Biochemist: A tryptophan near the end of the target chain lies against both a strand and a helix of this 68-residue minibinder. The target is a phage portal protein from the Terrabacteria group, possibly just one domain.

Target sequence: MLTDYALERQTNALDTLFTSAEIEINGMTKTMELLKIRNSASMITFLIRVPENETGLITKRIIRDREGVVIWQDNVEVNKGIRELALSIPIELKWKVGETN

Starting binder: EIFILIIVKINDIYLYIDEDGNVIIYDENGVRLSEEDEEELREIYSEKIKEALMKEFREFLEELEEAQ

Computed backbone of the complex, before any changes:
């Protein structure tokens, strides 16, 4: 019943769904590069790459689907200096099987 | 009778999704989060995440039944 195959399919669906990234930095929303690292059949890490030329206070992370609909967002408080920064959003899936009687 | 829970860890948040697509949020001790804490978490994620997971879940189960 539980298999790496099923979890892999679900993780693939998330990979497809998470399409673009934005941050709110210094009160302005800007599009950033979205990178994807597949850690395993059931784990994927999304990285929002913030390059050297973007500096200031990052207050929000936003991920949109292919249609531009926000599918995930959170509030953060990250002071970005001159170094390139990658903001990670790890997602891990598993199934738990139980019984009812 | 056997049931399946889909557990999704996004960042540091755990979502438990049952076979009907209901989302229940628990802390690490098995205590359900308050309704106030649950509402705060729902501002973070879209129903589209759950829908994508449930679609693949149902399709996989259907494929297993057809292969029997």
């Amino acid at each position: 019943m539980l298999t790496d195959y099923a979890l892999e399919r679900q993780t693939n669906a998330l990979d497809t769904l998470f399409t673009s990234a934005e941050i709110e930095i210094n009160g302005m929303t800007k599009t950033m590069e979205l990178l994807k690292i597949r850690n395993s059949a059931s784990m994927i890490t999304f990285l929002i790459r913030v390059p050297e030329n973007e500096t200031g206070l990052i207050t929000k992370r936003i991920i949109r689907d292919r249609e531009g609909v926000v599918i995930w967002q959170d509030n953060v408080e990250v002071n970005k200096g001159i170094r390139e920064l990658a903001l990670s959003i790890p997602i891990e899936l598993k199934w738990k099987v139980g019984e009812t009687n | 009778e056997i049931f399946i829970l889909i557990i999704v860890k996004i960042n540091d948040i755990y979502l438990y999704i049952d076979e009907d697509g209901n989302v229940i949020i628990y802390d690490e001790n098995g205590v359900r989060l308050s309704e106030e804490d649950e509402e705060e978490l729902r501002e973070i994620y879209s129903e589209k995440i759950k829908e994508a997971l449930m679609k693949e879940f149902r399709e996989f189960l259907e494929e297993l039944e057809e292969a029997q």

Structural biologist: That is target Trp95. The binder's first strand pairs with the strand carrying it, while the binder's second helix lies along a target helix. Every structure and effect here is computed by a predictive model, and none is measured.

Biochemist: With the starting binder as the reference, what's the likely effect of E1L+E56Q?

Structural biologist: Likely no real change, so the reference stays. Binder Leu1 keeps the backbone hydrogen bond to target Thr100. In the second helix, Gln56 still rests against target Arg9 and Gln10, trading a salt bridge to Arg9 for a hydrogen bond, apparently an adequate substitute.

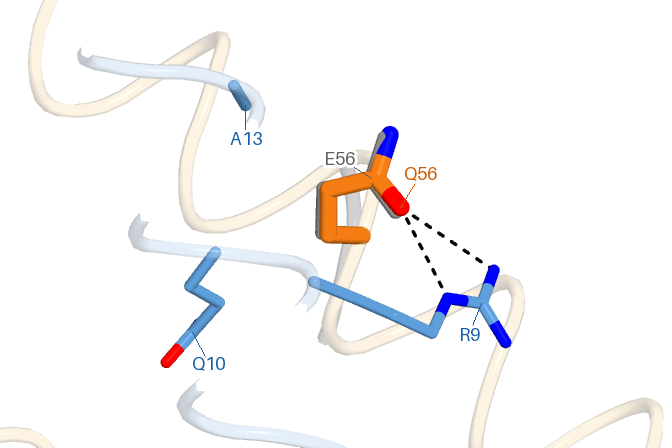
E56Q beside target Arg9, Gln10 and Ala13, with the old side chain gray, the new one orange and target residues blue. These views use one predicted model apiece and draw its polar contacts as dashes; the text goes by what most predictions agree on, which may be fewer bonds.

Biochemist: Can I order I44N without worrying about losing binding?

Structural biologist: Yes, predicted binding improves, and this becomes the reference. In the binder's first helix, Asn44 keeps the backbone bond to target Gln73 and packs against that residue instead of Trp72. A polar amide may suit that neighbor better. Binder Lys48 also gains contact with target Leu17.

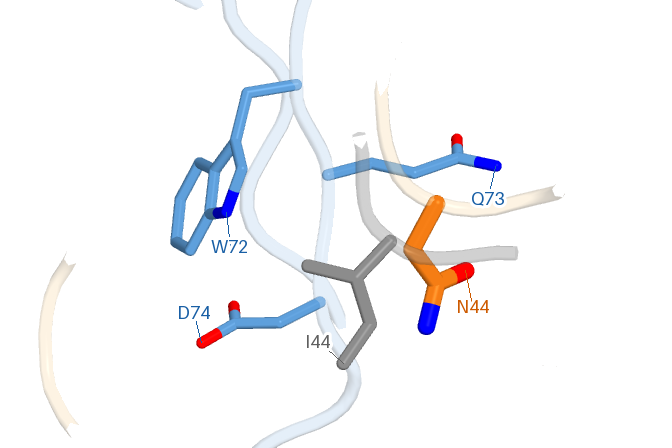
I44N with target Trp72, Gln73 and Asp74.

Biochemist: Is I2T+L53N expected to keep, gain or lose binding?

Structural biologist: Likely to lose a great deal. Binder Ile2 only grazes the target, whereas Leu53, in the second helix, nestles against target Gln10, Leu14 and Leu93. Asparagine plausibly suits that largely greasy patch poorly, but the variant cannot be placed reliably, and neither edit is isolated.

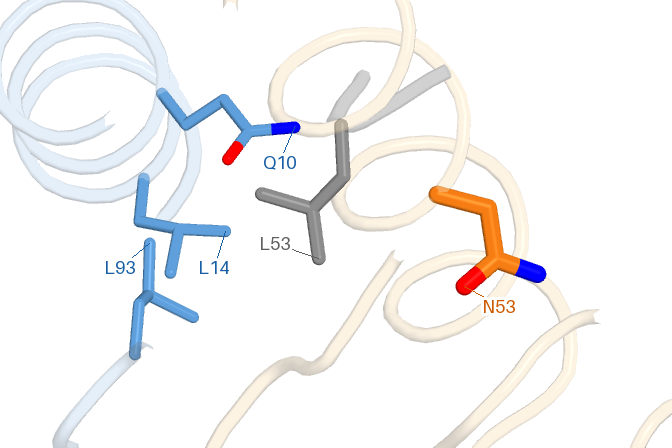
L53N overlaid on the earlier design's pose, with target Gln10, Leu14 and Leu93.

Biochemist: Does F3N+E43K raise, lower or preserve binding?

Structural biologist: It is predicted to raise it, and both edits join the reference. On the binder's first strand, Phe3 lies across target Gly98, Glu99 and Thr100. Asn3 keeps the backbone bond to Gly98 and hydrogen-bonds to Thr100, perhaps a better match for this polar stretch. Binder position 43 hardly reaches target Gln73 either way, while binder Tyr45 now meets target Trp72. The credit belongs to the pair.

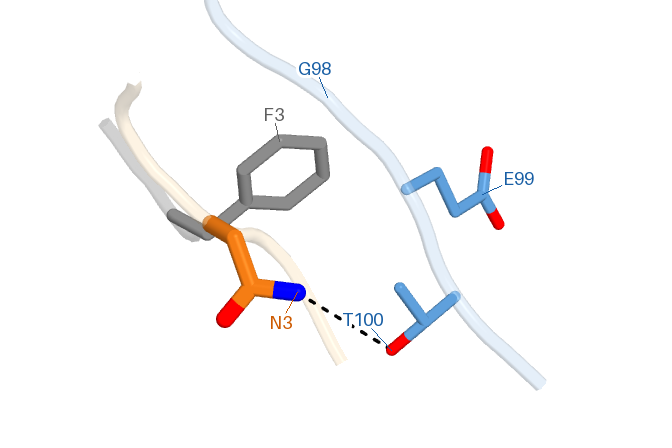
F3N with target Gly98, Glu99 and Thr100.

Biochemist: Estimate whether I6T improves, impairs or maintains binding.

Structural biologist: It likely impairs it. Threonine in this binder strand position still touches target Trp95, but binder Tyr45 loses its packing against target Trp72. The smaller, more polar side chain may support the interface less well in this background.

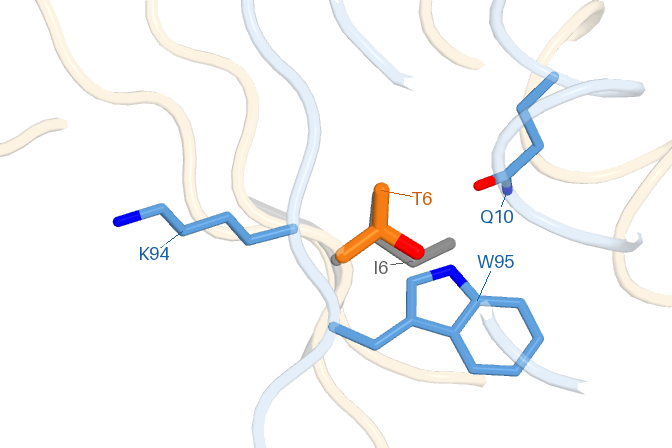
I6T with target Gln10, Lys94 and Trp95.

Biochemist: What's the likely effect of L5N?

Structural biologist: Likely little change, so it is not carried forward. Binder position 5 holds target Lys96 through the backbone, which asparagine can do too. Binder Ile6 loses its packing on target Trp95 without evident cost.

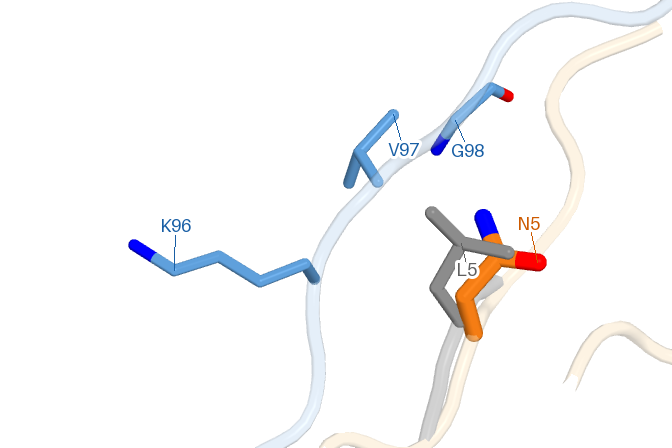
L5N with target Lys96, Val97 and Gly98.

Biochemist: Can I order I6T+N11G without risking binding?

Structural biologist: No, binding likely drops. Binder Thr6 stays against target Trp95, and binder Tyr45 again lets go of target Trp72. In the loop after the binder's first strand, Gly11 loses the backbone bond to target Pro90. Since I6T alone already fares worse, glycine's share is unclear.

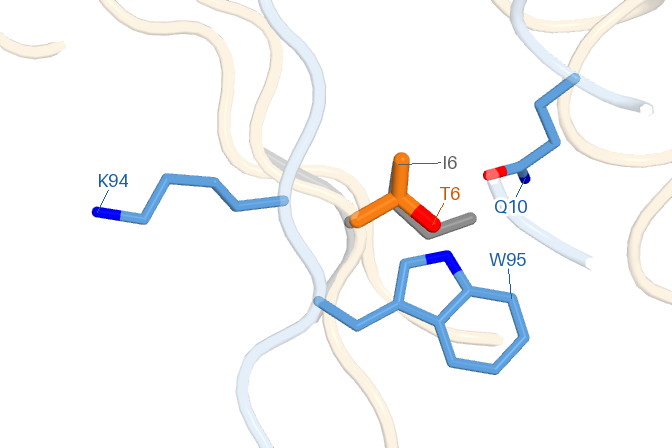
I6T with target Gln10, Lys94 and Trp95.

Biochemist: Should I expect K48Y+I49Y to keep, gain or lose binding?

Structural biologist: Expect a large loss. In the reference's second helix, Lys48 forms salt bridges with target Asp65 and Glu67, while Ile49 fits against target Phe18 and Ile71. Two tyrosines remove the charge and add bulk. Either could be responsible, and no dependable pose emerges to show their contacts.

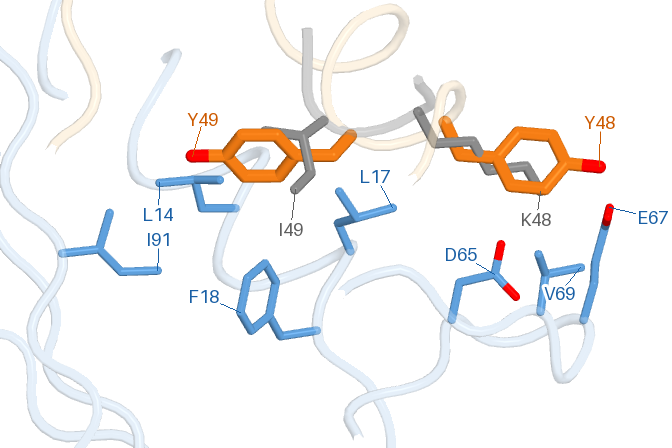
K48Y+I49Y with target Leu17, Phe18, Asp65, Glu67 and their neighbors.

Biochemist: Indicate whether N11H+L53A raises, lowers or preserves binding.

Structural biologist: It lowers predicted binding sharply. Binder His11 retains the backbone bond to target Pro90. Binder Ala53 keeps its backbone bond to target Gln10 but gives up leucine's packing against Gln10, Leu14 and Leu93. That uncovered patch is the likelier cause, though histidine may contribute.

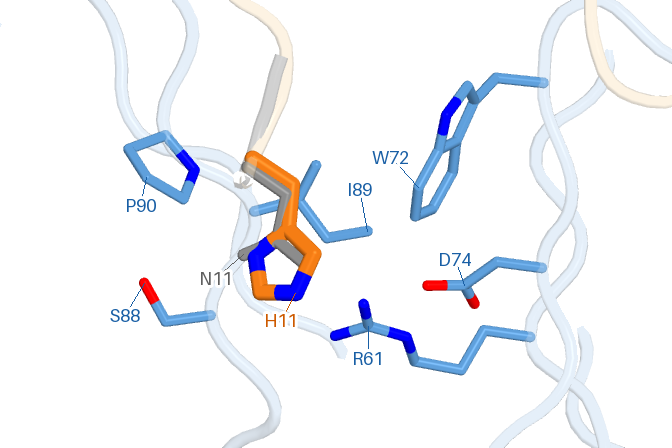
N11H with target Trp72, Asp74, Pro90 and their neighbors.

Biochemist: Would you estimate that I7Q+K43Y improves, impairs or maintains binding?

Structural biologist: It likely impairs it. Binder Gln7 keeps isoleucine's strand pairing with target Lys94 and its packing against Lys94 and Lys96. Binder Tyr43, like the lysine, only brushes target Gln73. The contacts don't explain this loss.

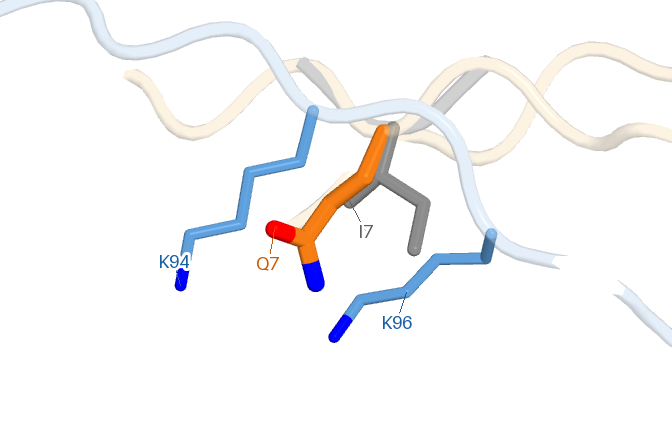
I7Q with target Lys94 and Lys96.

Biochemist: What's the likely effect of I7M+Y45W?

Structural biologist: Likely a large loss in binding. Binder Met7 preserves the strand contacts, but Trp45, in the loop between the binder's helices, largely loses touch with target Trp72. Binder Ile6, Lys48 and Ile49 also lose packing against target Trp95, Leu17 and Ile71, respectively. The bigger ring may unsettle the fit, although methionine cannot be cleared.

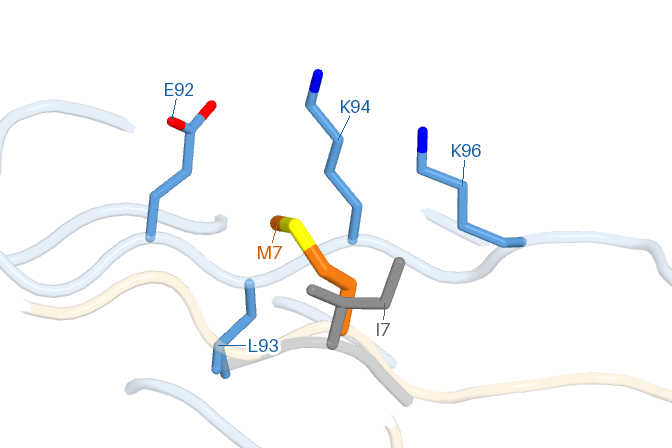
I7M with target Glu92, Leu93, Lys94 and Lys96.

Biochemist: Can I order I6L+N11V and expect binding to hold?

Structural biologist: No, it likely falls. Binder Leu6 still meets target Trp95, and Val11 keeps the bond to target Pro90 while adding packing on Ile89. Binder Lys43 and Asn44 gain contacts too, but Ile7 and Lys48 lose packing against target Lys94 and Leu17, respectively. The additions apparently fail to compensate.

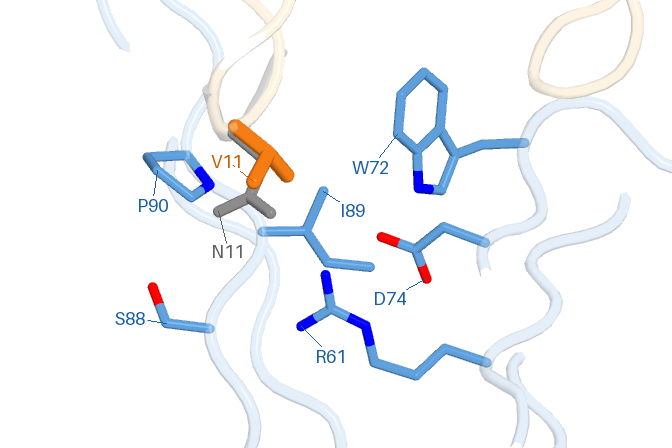
N11V with target Trp72, Ile89, Pro90 and their neighbors.

Biochemist: Is I4V expected to keep, gain or lose binding?

Structural biologist: Likely to keep it, and the reference stands. Valine is one carbon smaller but remains branched, hydrophobic and suited to the binder's strand, and it still reaches target Trp95.

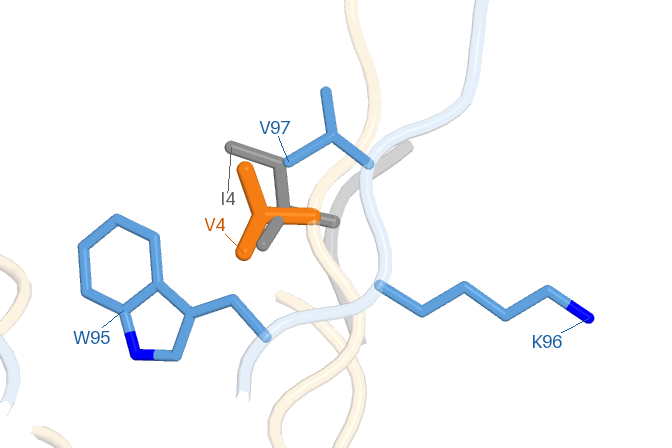
I4V with target Trp95, Lys96 and Val97.

Biochemist: Does E1P raise, lower or preserve binding?

Structural biologist: It is predicted to lower it greatly. The binder's first residue loses its backbone bond to target Thr100, and binder Tyr45 comes off target Trp72. Leucine keeps that bond in the first step, so proline's constrained backbone may be the problem, though the size of the loss is hard to explain.

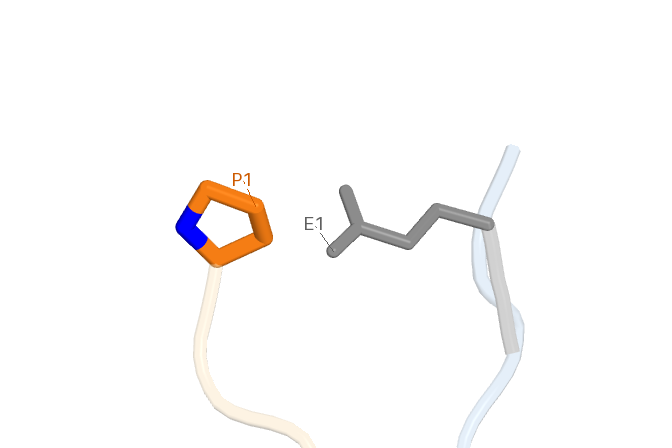
E1P, with the old binder overlaid on the new pose and no target residue near enough to draw.

Biochemist: Estimate whether I6N+L53F improves, impairs or maintains binding.

Structural biologist: It likely impairs it severely. Binder Asn6 stays on target Trp95 and adds hydrogen bonds to target Gln10 and the Lys94 backbone. Binder Phe53 keeps leucine's partners, but Phe60, along the same helix, loses target Trp95. Extra bulk may shift the helix, or burying an amide may be costly; this step cannot separate the two.

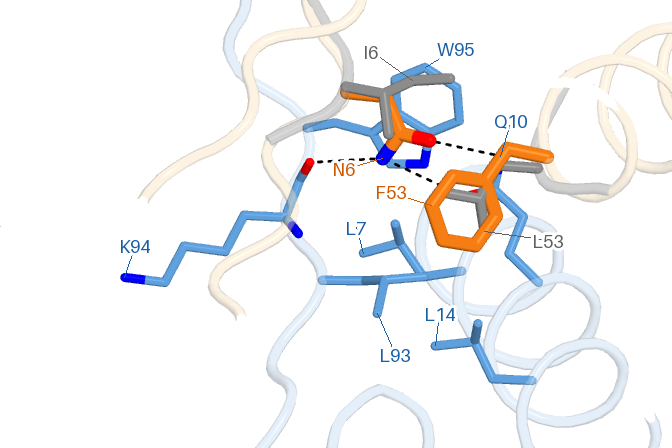
I6N+L53F with target Gln10, Leu14, Leu93, Lys94 and Trp95.

Biochemist: What's the likely effect of I6T+I13Y?

Structural biologist: Likely a gain in binding, and both edits enter the reference. Binder Thr6 still contacts target Trp95, and binder Asn11 gains packing on target Trp72. Because I6T alone does worse against the same reference, I13Y makes the difference here. Yet position 13, in the binder's second strand, has no lasting target contact before or after, so it may act through the binder's own fold.

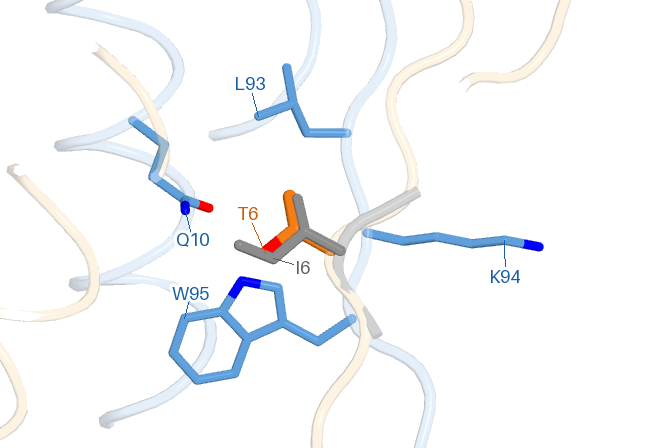
I6T with target Gln10, Leu93, Lys94 and Trp95.

Biochemist: Can I order V8A+A52V without worrying about losing binding?

Structural biologist: Yes, binding is expected to hold steady, leaving the reference unchanged. On the binder's strand, Ala8 mostly withdraws from target Leu93, while in its second helix Val52 packs against target Ala13 and Leu17, which alanine scarcely reaches. Binder Thr6 also hydrogen-bonds to target Gln10. Gains and losses may cancel.

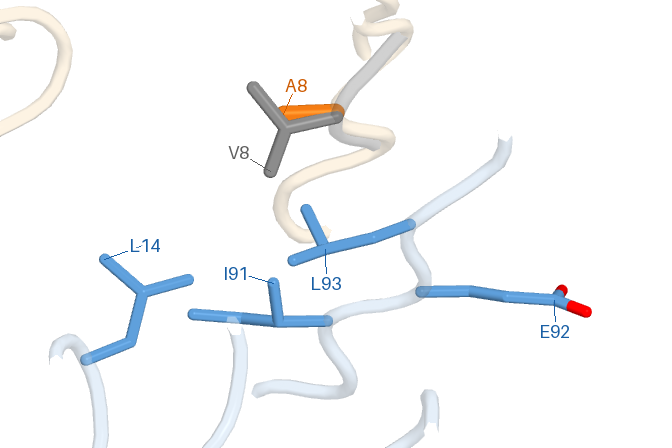
V8A with target Leu14, Ile91, Glu92 and Leu93.

Biochemist: Is Y45I+S46A expected to keep, gain or lose binding?

Structural biologist: Likely to lose it heavily. Both binder loop positions keep their contacts, Ile45 with target Trp72 and Ala46 with target Ile71. However, binder Asn11 and Ile49 lose packing on those same residues, despite gains elsewhere. The original loop may position its neighbors better, but the contacts give only a partial explanation.

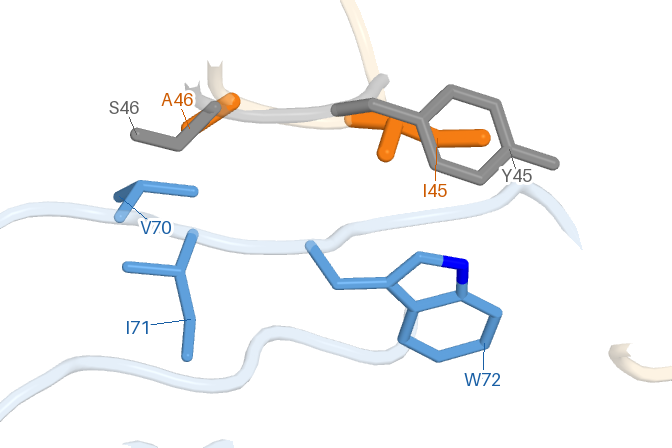
Y45I+S46A with target Val70, Ile71 and Trp72.

Biochemist: Indicate whether I2L+E66A raises, lowers or preserves binding.

Structural biologist: It is predicted to preserve it, and neither edit is adopted. Binder Leu2 rests on target Val97 as isoleucine does, a like-for-like hydrophobic swap. Position 66, late in the binder's second helix, makes no consistent target contact with either side chain.

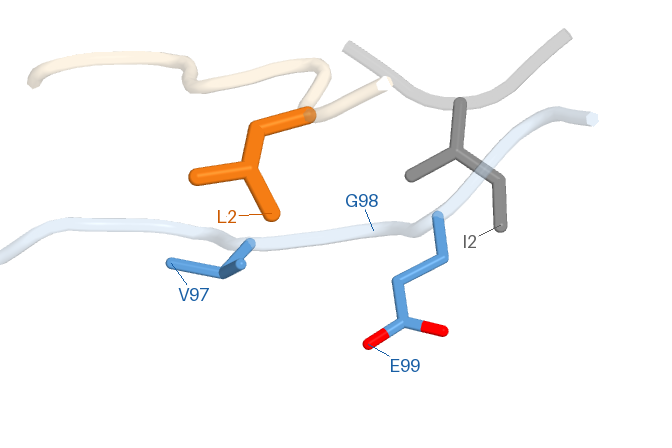
I2L, with the old binder overlaid on the new pose, beside target Val97, Gly98 and Glu99.

Biochemist: Which design comes out best overall?

Structural biologist: The one carrying F3N+I6T+I13Y+E43K+I44N. Its predicted binding is far better than the starting binder's, and its interface is modelled with confidence.

Final binder: EINILTIVKINDYYLYIDEDGNVIIYDENGVRLSEEDEEELRKNYSEKIKEALMKEFREFLEELEEAQ

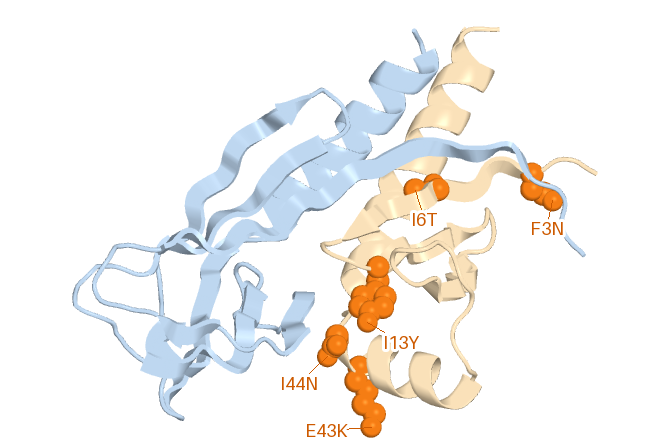
The final complex, with the target pale blue, the binder pale orange and side chains that differ from the start as orange spheres.

Biochemist: What does this target want from a binder?

Structural biologist: The predictions favor a binder strand paired along target Pro90 to Gly98, with binder Ile4, Thr6, Phe57 and Phe60 gathered around target Trp95. Asparagine fits at binder positions 3, 5 and 44, which bond through the backbone. Threonine at 6 is favored only alongside Tyr13.

On the binder's second helix, they favor leucine at 53 against target Leu14 and Leu93, lysine at 48 facing target Asp65 and Glu67, and isoleucine at 49 against target Phe18 and Ile71. Binder glutamates 56, 59 and 63 surround target Arg9, though 56 tolerates glutamine. Binder Asn11, Tyr45 and Ser46 cover target Ile71 and Trp72.

They disfavor proline at binder position 1. With the caution that the evidence comes from paired edits, they also disfavor a smaller, polar or aromatic residue at 53, tyrosines at 48 and 49, and replacing Tyr45.